# Tuning a helical minibinder against a sigma factor domain

Target sequence: MDIKNITYHNFSGDELEKLLRLSISGNSDSFTKLSESIQTIAFSYFRIKYRLGKLQNIEDAEDLANNVYLSFTEQYAKIQNIEHWLRRVLFLAFVNWYKKQKKYPHFELDEAYGQTAENPDPDISLDSEKAVLILNNLTENKRNIIEMRFWKGLKFGEIAEILNKSEDSVKKMLYRTIQEIKEKLE

Starting binder, 69 residues: SEEENLKMVDKYVNKMQKVASKANPELSKQIYNFIDSALEELFDGDLSAEQTRVALKMGYLLAVYKFNQ

The predicted pose of the binder on its target:
Amino acid sequence: MDIKNITYHNFSGDELEKLLRLSISGNSDSFTKLSESIQTIAFSYFRIKYRLGKLQNIEDAEDLANNVYLSFTEQYAKIQNIEHWLRRVLFLAFVNWYKKQKKYPHFELDEAYGQTAENPDPDISLDSEKAVLILNNLTENKRNIIEMRFWKGLKFGEIAEILNKSEDSVKKMLYRTIQEIKEKLE
Amino acid sequence: SEEENLKMVDKYVNKMQKVASKANPELSKQIYNFIDSALEELFDGDLSAEQTRVALKMGYLLAVYKFNQ
């Protein structure tokens, strides 16, 4: 596997943000470096999708990355948070490509460039209160298995080794926890 | 339907990305990694579409919980 200097997994949001601020203030060298970084990061994202079998050919990965680059050149002066913008645009580009293969309606990009005027907080505060209620009602073991599977990305076999349990036991425990959370969300 | 599932996926990914944009760098990275993992599970088929939607809702709740710690 060939590791590039900058990729989707190693980029620094802070470094991109510095380049964005300089680009908006008129620094053409910073704009060139940022634009090339955006295209390189986007291509590495779609190349991963190709390697995982989610794209049929590498040319689709190139086309999607070029579309992200074009979106950046059209919108950059309005971007408030470039890491947020980039991660949103990459997600939408892949999902919209997937929907096009299935002939579903396209998702729009309007929220992608991180408008800060619309904000945050009532939903986050209320949902935080809900989260506290739900998580406090789970046992520590149930919280731990959710964290291992979903935050840490461990596969069932890896969790089974850590917990010294069968893979079937881990699957049953996880599915019960998911069902318990589903019932509390209703 | 798959179309309805994709709408719910988009809703919770968007919500989590908004939390990540406001979070400290460590939590932000954790949220983005969670989104990537959840999308892999969705498109790889290890979990059902319903299980994936519940996982994304739970991930959002974990993200906002950790954000307010």

The target was an RNA polymerase sigma factor 70 region 4 type 2 domain-containing protein from Ignavibacteriota. The binder's first helix lay along target residues R88, F91 and Y104, its second reached Y8, R149 and W151, and its third ran beside D127, L135 and I181. Below, letter-and-number labels denote target residues, while binder residues go by position.

All structures and binding outcomes here were predicted by computer, not measured. Each mutant was built on, and compared with, the best design so far, called the working design.

## Mutant 1

E to Y at position 2, F to Y at 34 and E to K at 40 were expected to reduce affinity sharply. Tyrosine 34 still packed against F150 and W151, and lysine 40 found no steady partner. Position 2 lost its hydrogen bonds to Y98 and Y104 as the binder shifted, so a loosened start to helix 1 may have contributed.

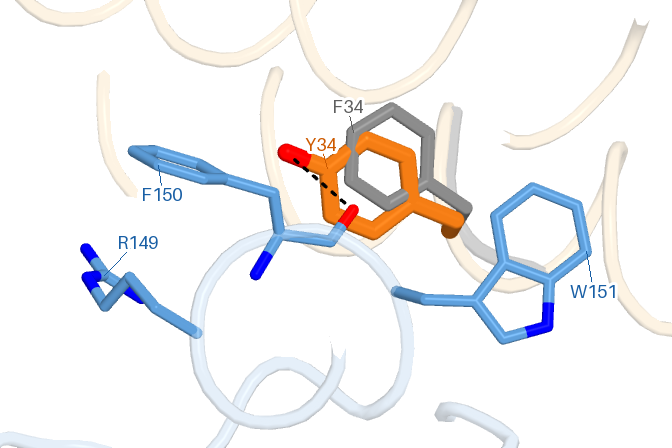
F to Y at position 34 near R149, F150 and W151, with the old side chain gray, the new one orange and the target blue. Throughout, dashed lines are the polar contacts of just the one model drawn; the discussion ignores those that don't recur across predictions.

## Mutant 2

N to E at position 14 and K to E at 18 left the prediction about level. On helix 1, glutamate 14 formed a salt bridge with R88 and glutamate 18 settled against H84. Contacts lost near the helix's start may have offset these gains.

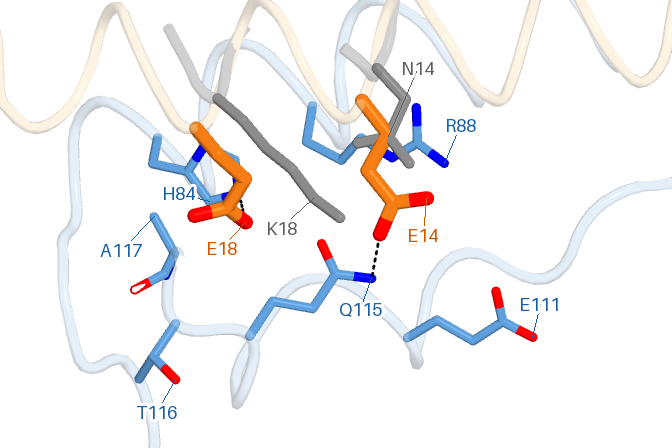
N to E at position 14 and K to E at 18, near H84, R88 and E111.

## Mutant 3

With N to M at position 14 and E to A at 41, the modelled interface held steady. Methionine packed on R88 as asparagine had. Alanine gave up helix 2's salt bridge to R149, perhaps balanced by a new one between loop aspartate 46 and K171.

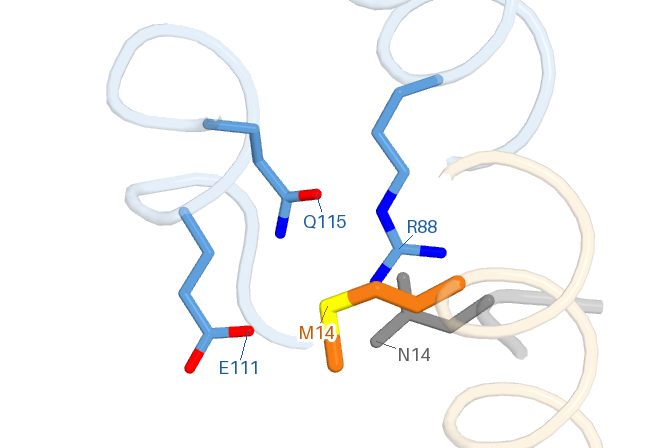
N to M at position 14, near R88, E111 and Q115.

## Mutant 4

D to H at position 10 and E to K at 41 came out behind in the prediction. Histidine kept F91 and F107 and added L92, but lost the salt bridge to R88. Lysine 41 disengaged, plausibly repelled by R149, the glutamate's former partner.

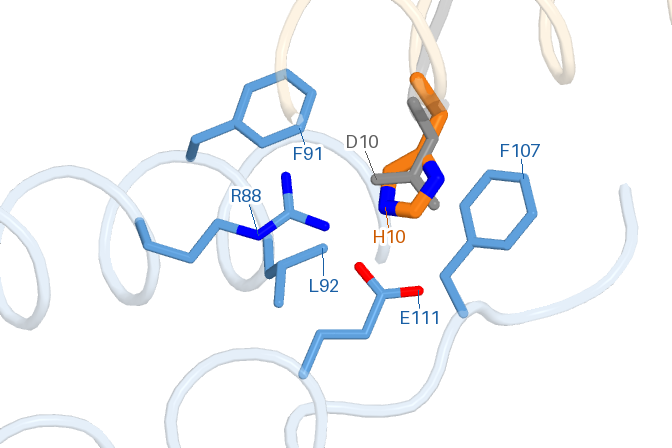
D to H at position 10, near R88, F91, L92 and F107.

## Mutant 5

D to V at position 10 and V to I at 64 were expected to enhance affinity. Valine 10 traded the R88 salt bridge and F107 contact for packing on F91 and V95, a nonpolar patch that probably suited an uncharged side chain. On helix 3, isoleucine 64 kept S128 but left I124 and D127. The binder also shifted, so neither change alone could take the credit. This became the working design.

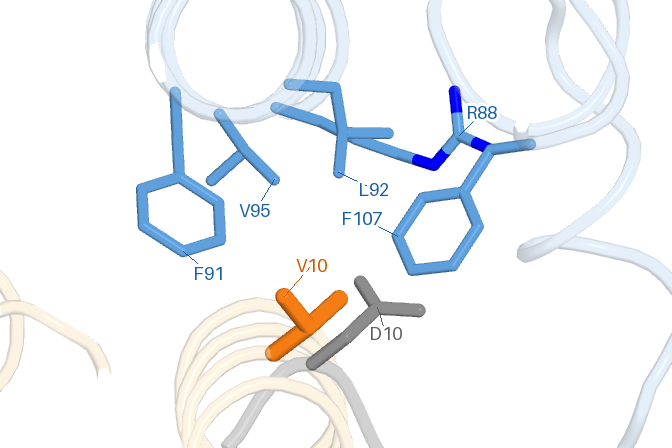
D to V at position 10, near R88, F91, V95 and F107.

## Mutant 6

After P to S at position 25 and D to E at 36, both in helix 2, the modelled interface deteriorated. Position 25 had no steady contact either way. Glutamate 36 still touched Y8 but lost the hydrogen bond to it and the salt bridge to R87, suggesting that the shorter acid fitted better.

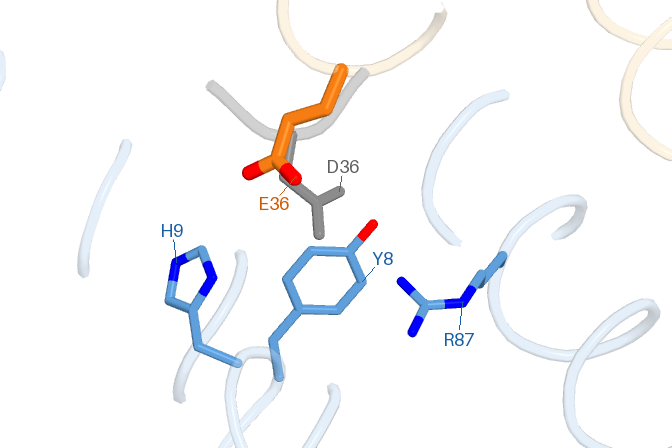
D to E at position 36, near Y8, H9 and R87.

## Mutant 7

V to D at position 10, D to E at 46 and L to Q at 62 fell behind in the prediction. Aspartate 10 regained R88 but left V95, while glutamate 46 swapped Y98 for K171 and Y175. Glutamine 62, on helix 3, hydrogen-bonded to W151 but lost I146. Polar groups at 10 and 62 may have been costly among nonpolar neighbours.

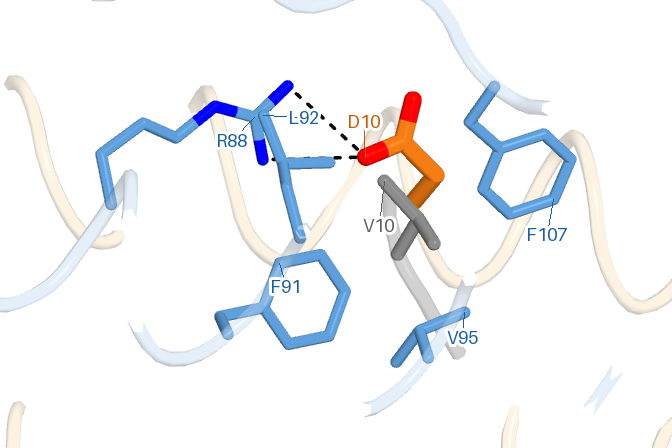
V to D at position 10, near R88, F91, V95 and F107.

## Mutant 8

D to E at position 46 with L to M at 61 made little difference to predicted affinity. The longer acid again formed a salt bridge with K171 and a hydrogen bond with Y175. Methionine packed on D127, A131 and L185, where leucine had only grazed the surface. Helix 1 meanwhile lost contacts, possibly cancelling the gains.

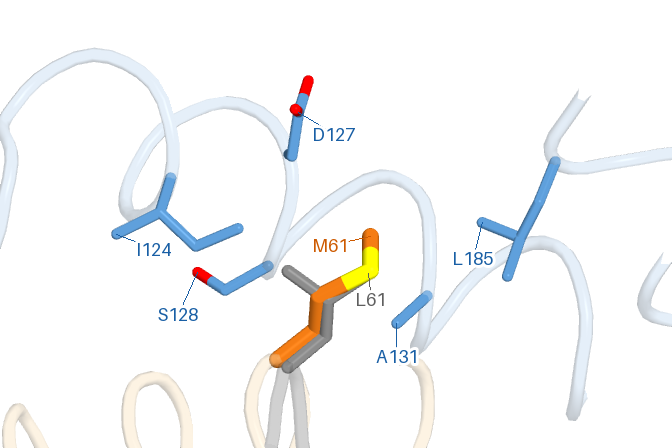
L to M at position 61, near D127, A131 and L185.

## Mutant 9

V to Y at position 13, E to L at 40 and D to N at 46 came out even in the prediction. Tyrosine kept F91 and added hydrogen bonds to R87 and R88. Leucine extended position 40's packing from L52 to K54 and F94, while asparagine exchanged Y98 for a backbone bond with Y175. The extra contacts brought no evident advantage.

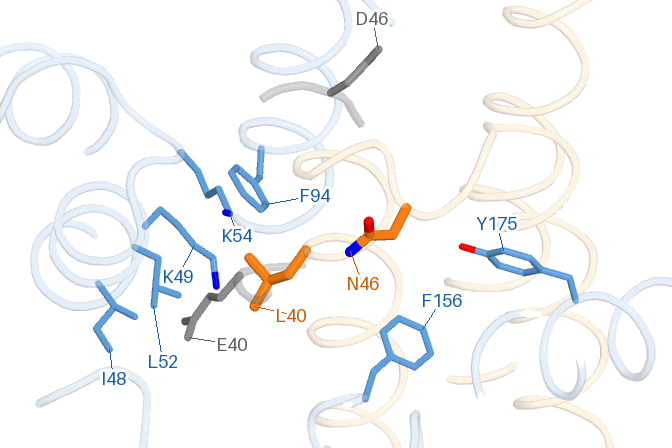
E to L at position 40 and D to N at 46, near L52, K54, F94 and Y175.

## Mutant 10

With E to N at position 40, V to S at 54 and L to M at 62, the modelled interface deteriorated badly. Asparagine traded L52 for hydrogen bonds with K49 and K54, and methionine kept I146 and W151 while adding L135. Serine lost helix 3's light touch on I178 and K182. Removing a nonpolar side chain there may have hurt, though the contacts hardly explained so large a drop.

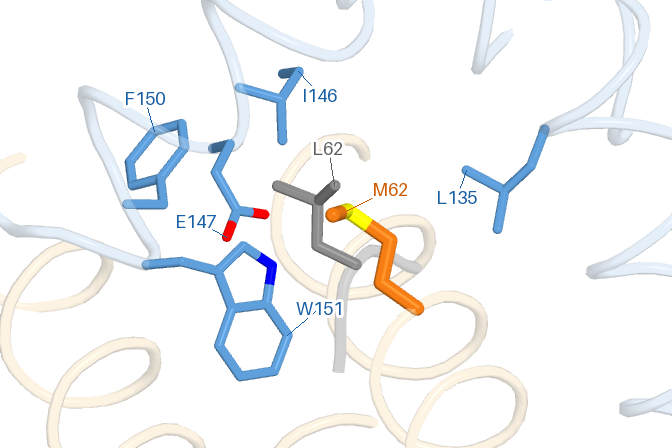
L to M at position 62, near L135, I146 and W151.

## Mutant 11

V to L at position 10, L to W at 27 and G to D at 45 were expected to reduce affinity. Leucine 10 added F107 to valine's partners, tryptophan 27 stayed on W151, and aspartate 45 only brushed Y98. These contacts offered no clear cause, although replacing glycine can strain a loop.

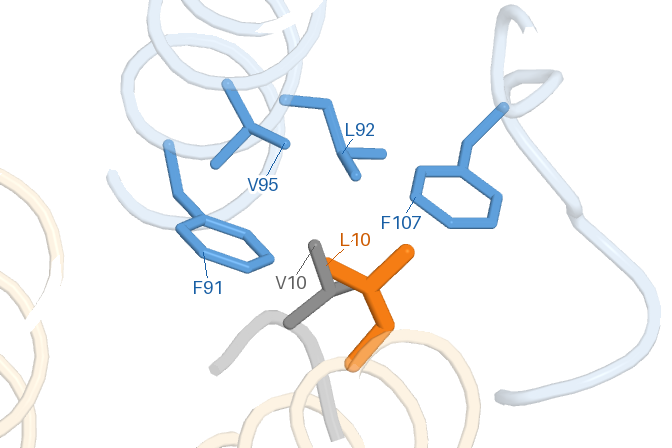
V to L at position 10, near F91, V95 and F107.

## Mutant 12

Predicted affinity barely moved with I to L at position 31 and N to R at 68. Leucine packed on W151 as isoleucine had. At the end of helix 3, arginine hydrogen-bonded to S125 instead of S128 and left V132, apparently a fair exchange.

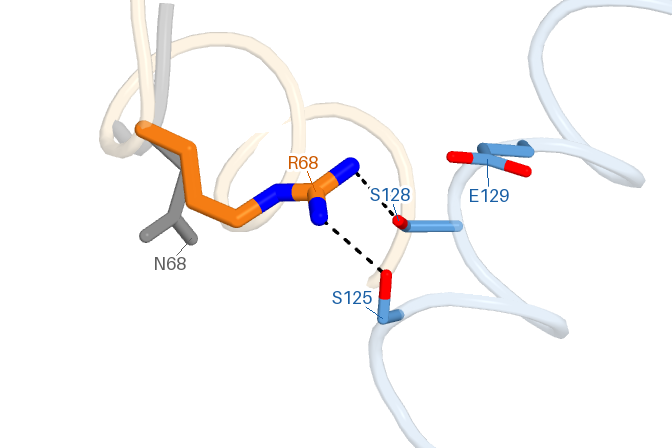
N to R at position 68, near S125, S128 and E129.

## Mutant 13

N to E at position 14, P to S at 25 and D to E at 46 came out ahead in the prediction. Glutamate 14 paired with R88, which had lost its salt bridge when position 10 became valine. Glutamate 46 left Y98 to pair with K171, hydrogen-bond to Y175 and pack on F156. Serine 25 made no steady contact, but helix 2 gained hydrogen bonds to R149 and F150 as the binder shifted.

Each change had appeared earlier without a net gain, so the benefit may have depended on the combination. This became the working design.

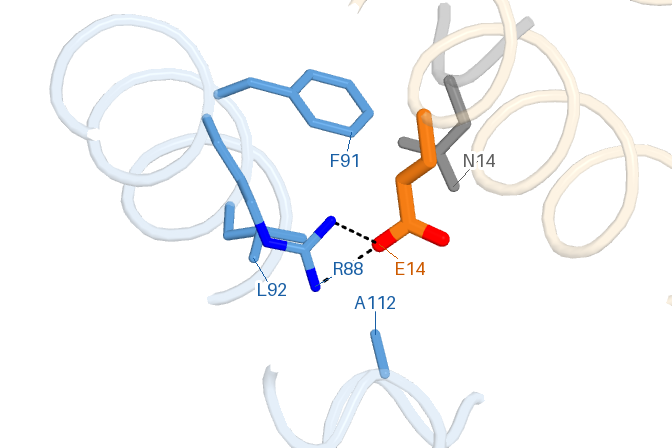
N to E at position 14, near R88, F91 and L92.

## Mutant 14

S to D at position 21 and L to T at 62 were expected to reduce affinity. Aspartate added a hydrogen bond from helix 1 to H84. Threonine kept W151 but lost A131, V132 and L135, and was probably too short and polar for that hydrophobic patch.

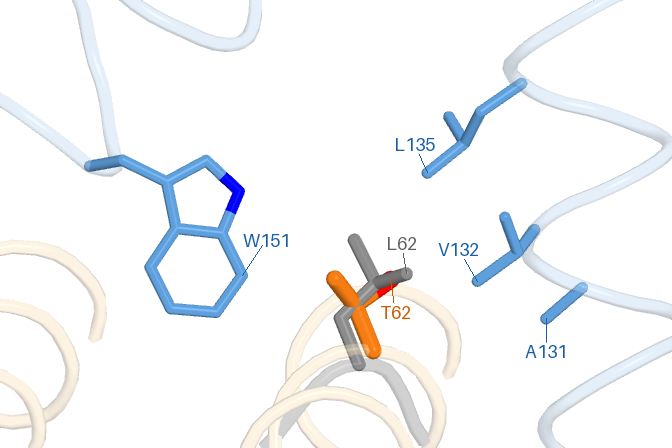
L to T at position 62, near A131, V132, L135 and W151.

## Mutant 15

The modelled interface deteriorated with K to R at position 29 and E to L at 41. Position 29, on helix 2, remained without a steady partner. Leucine added packing on F150 but forfeited the R149 salt bridge, while neighbouring position 40 lost L52 and K54. Either loss might have mattered.

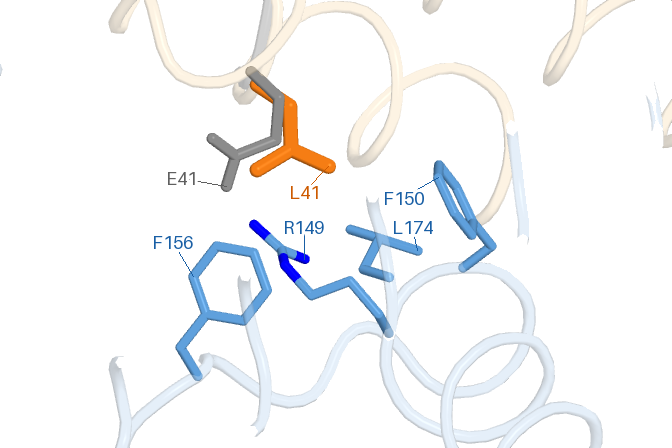
E to L at position 41, near R149, F150 and F156.

## Mutant 16

D to E at position 36, E to L at 41 and I to V at 64 finished behind in the prediction. Valine 64 regained I124, but glutamate 36 lost the hydrogen bond to Y8, and leucine 41 again gave up the R149 salt bridge. Weaker polar anchoring of helix 2 was a plausible cause.

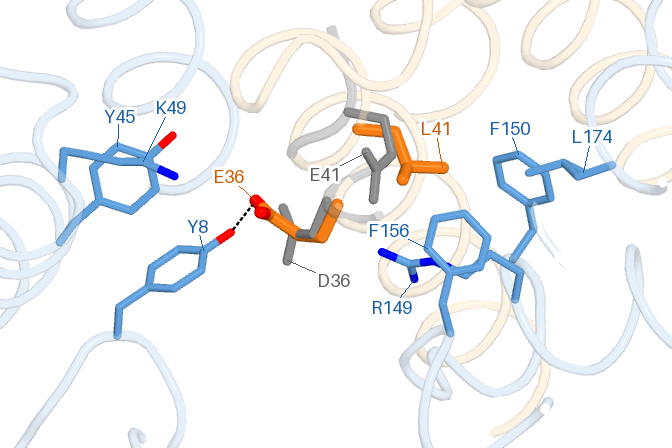
D to E at position 36 and E to L at 41, near Y8, R149, F150 and F156.

## Mutant 17

Q to I at position 17, E to L at 41 and L to M at 61 left predicted affinity essentially unchanged. Isoleucine exchanged a hydrogen bond to R87's backbone for a backbone bond with H84 and broader packing on H84, R88 and F91. That may have offset leucine 41's missing salt bridge and methionine 61's loss of I124 and S128.

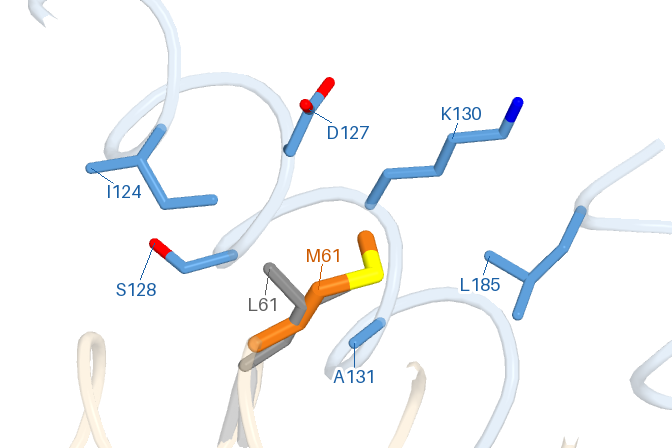
L to M at position 61, near I124, D127, S128 and A131.

## Mutant 18

K to R at position 29 with L to M at 61 was expected to reduce affinity. Arginine again found no steady partner, and methionine again lost I124 and S128. Because methionine had been tolerated in other mutants and arginine had accompanied another decline, position 29 was suspect, though its contacts gave no reason.

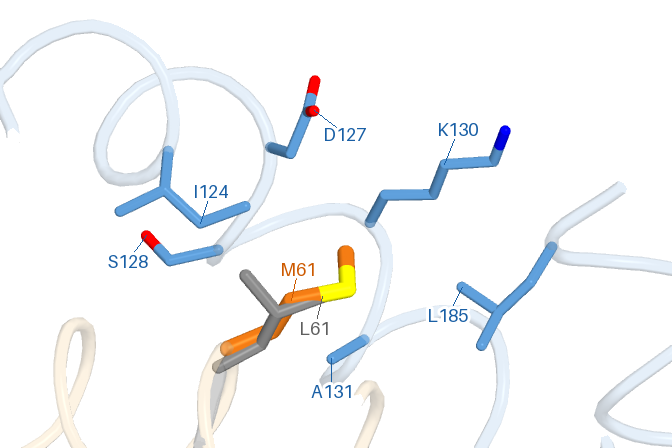
L to M at position 61, near I124, S128, A131 and L185.

## What the predictions favored

Mutant 13 was the best design overall, far ahead of the start in the prediction and with a confidently modelled interface. It carried D to V at position 10, N to E at 14, P to S at 25, D to E at 46 and V to I at 64.

Final sequence: SEEENLKMVVKYVEKMQKVASKANSELSKQIYNFIDSALEELFDGELSAEQTRVALKMGYLLAIYKFNQ

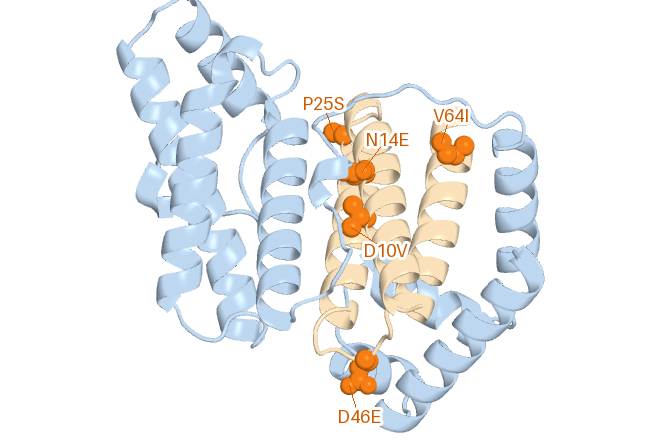
The final complex, with the target pale blue, the binder pale orange and the side chains that differ from the start as orange spheres.

The predictions favored nonpolar side chains on the target's hydrophobic patches: valine 10 against F91, phenylalanine 34 against F150 and W151, valine 54 against I178 and I181, and leucines 61 and 62 around A131 and L135. Around these they favored acids, with glutamates 14, 41 and 46 facing R88, R149 and K171, and the shorter aspartate at 36 bonding to Y8. The salt bridge at 41 could sometimes be lost without net cost.

The changes to avoid, judging from mutants that fell behind, were polar residues at 10, 54 or 62, lysine at 40 or 41, glutamate at 36 and arginine at 29. Since every mutant combined changes, these preferences remained inferences.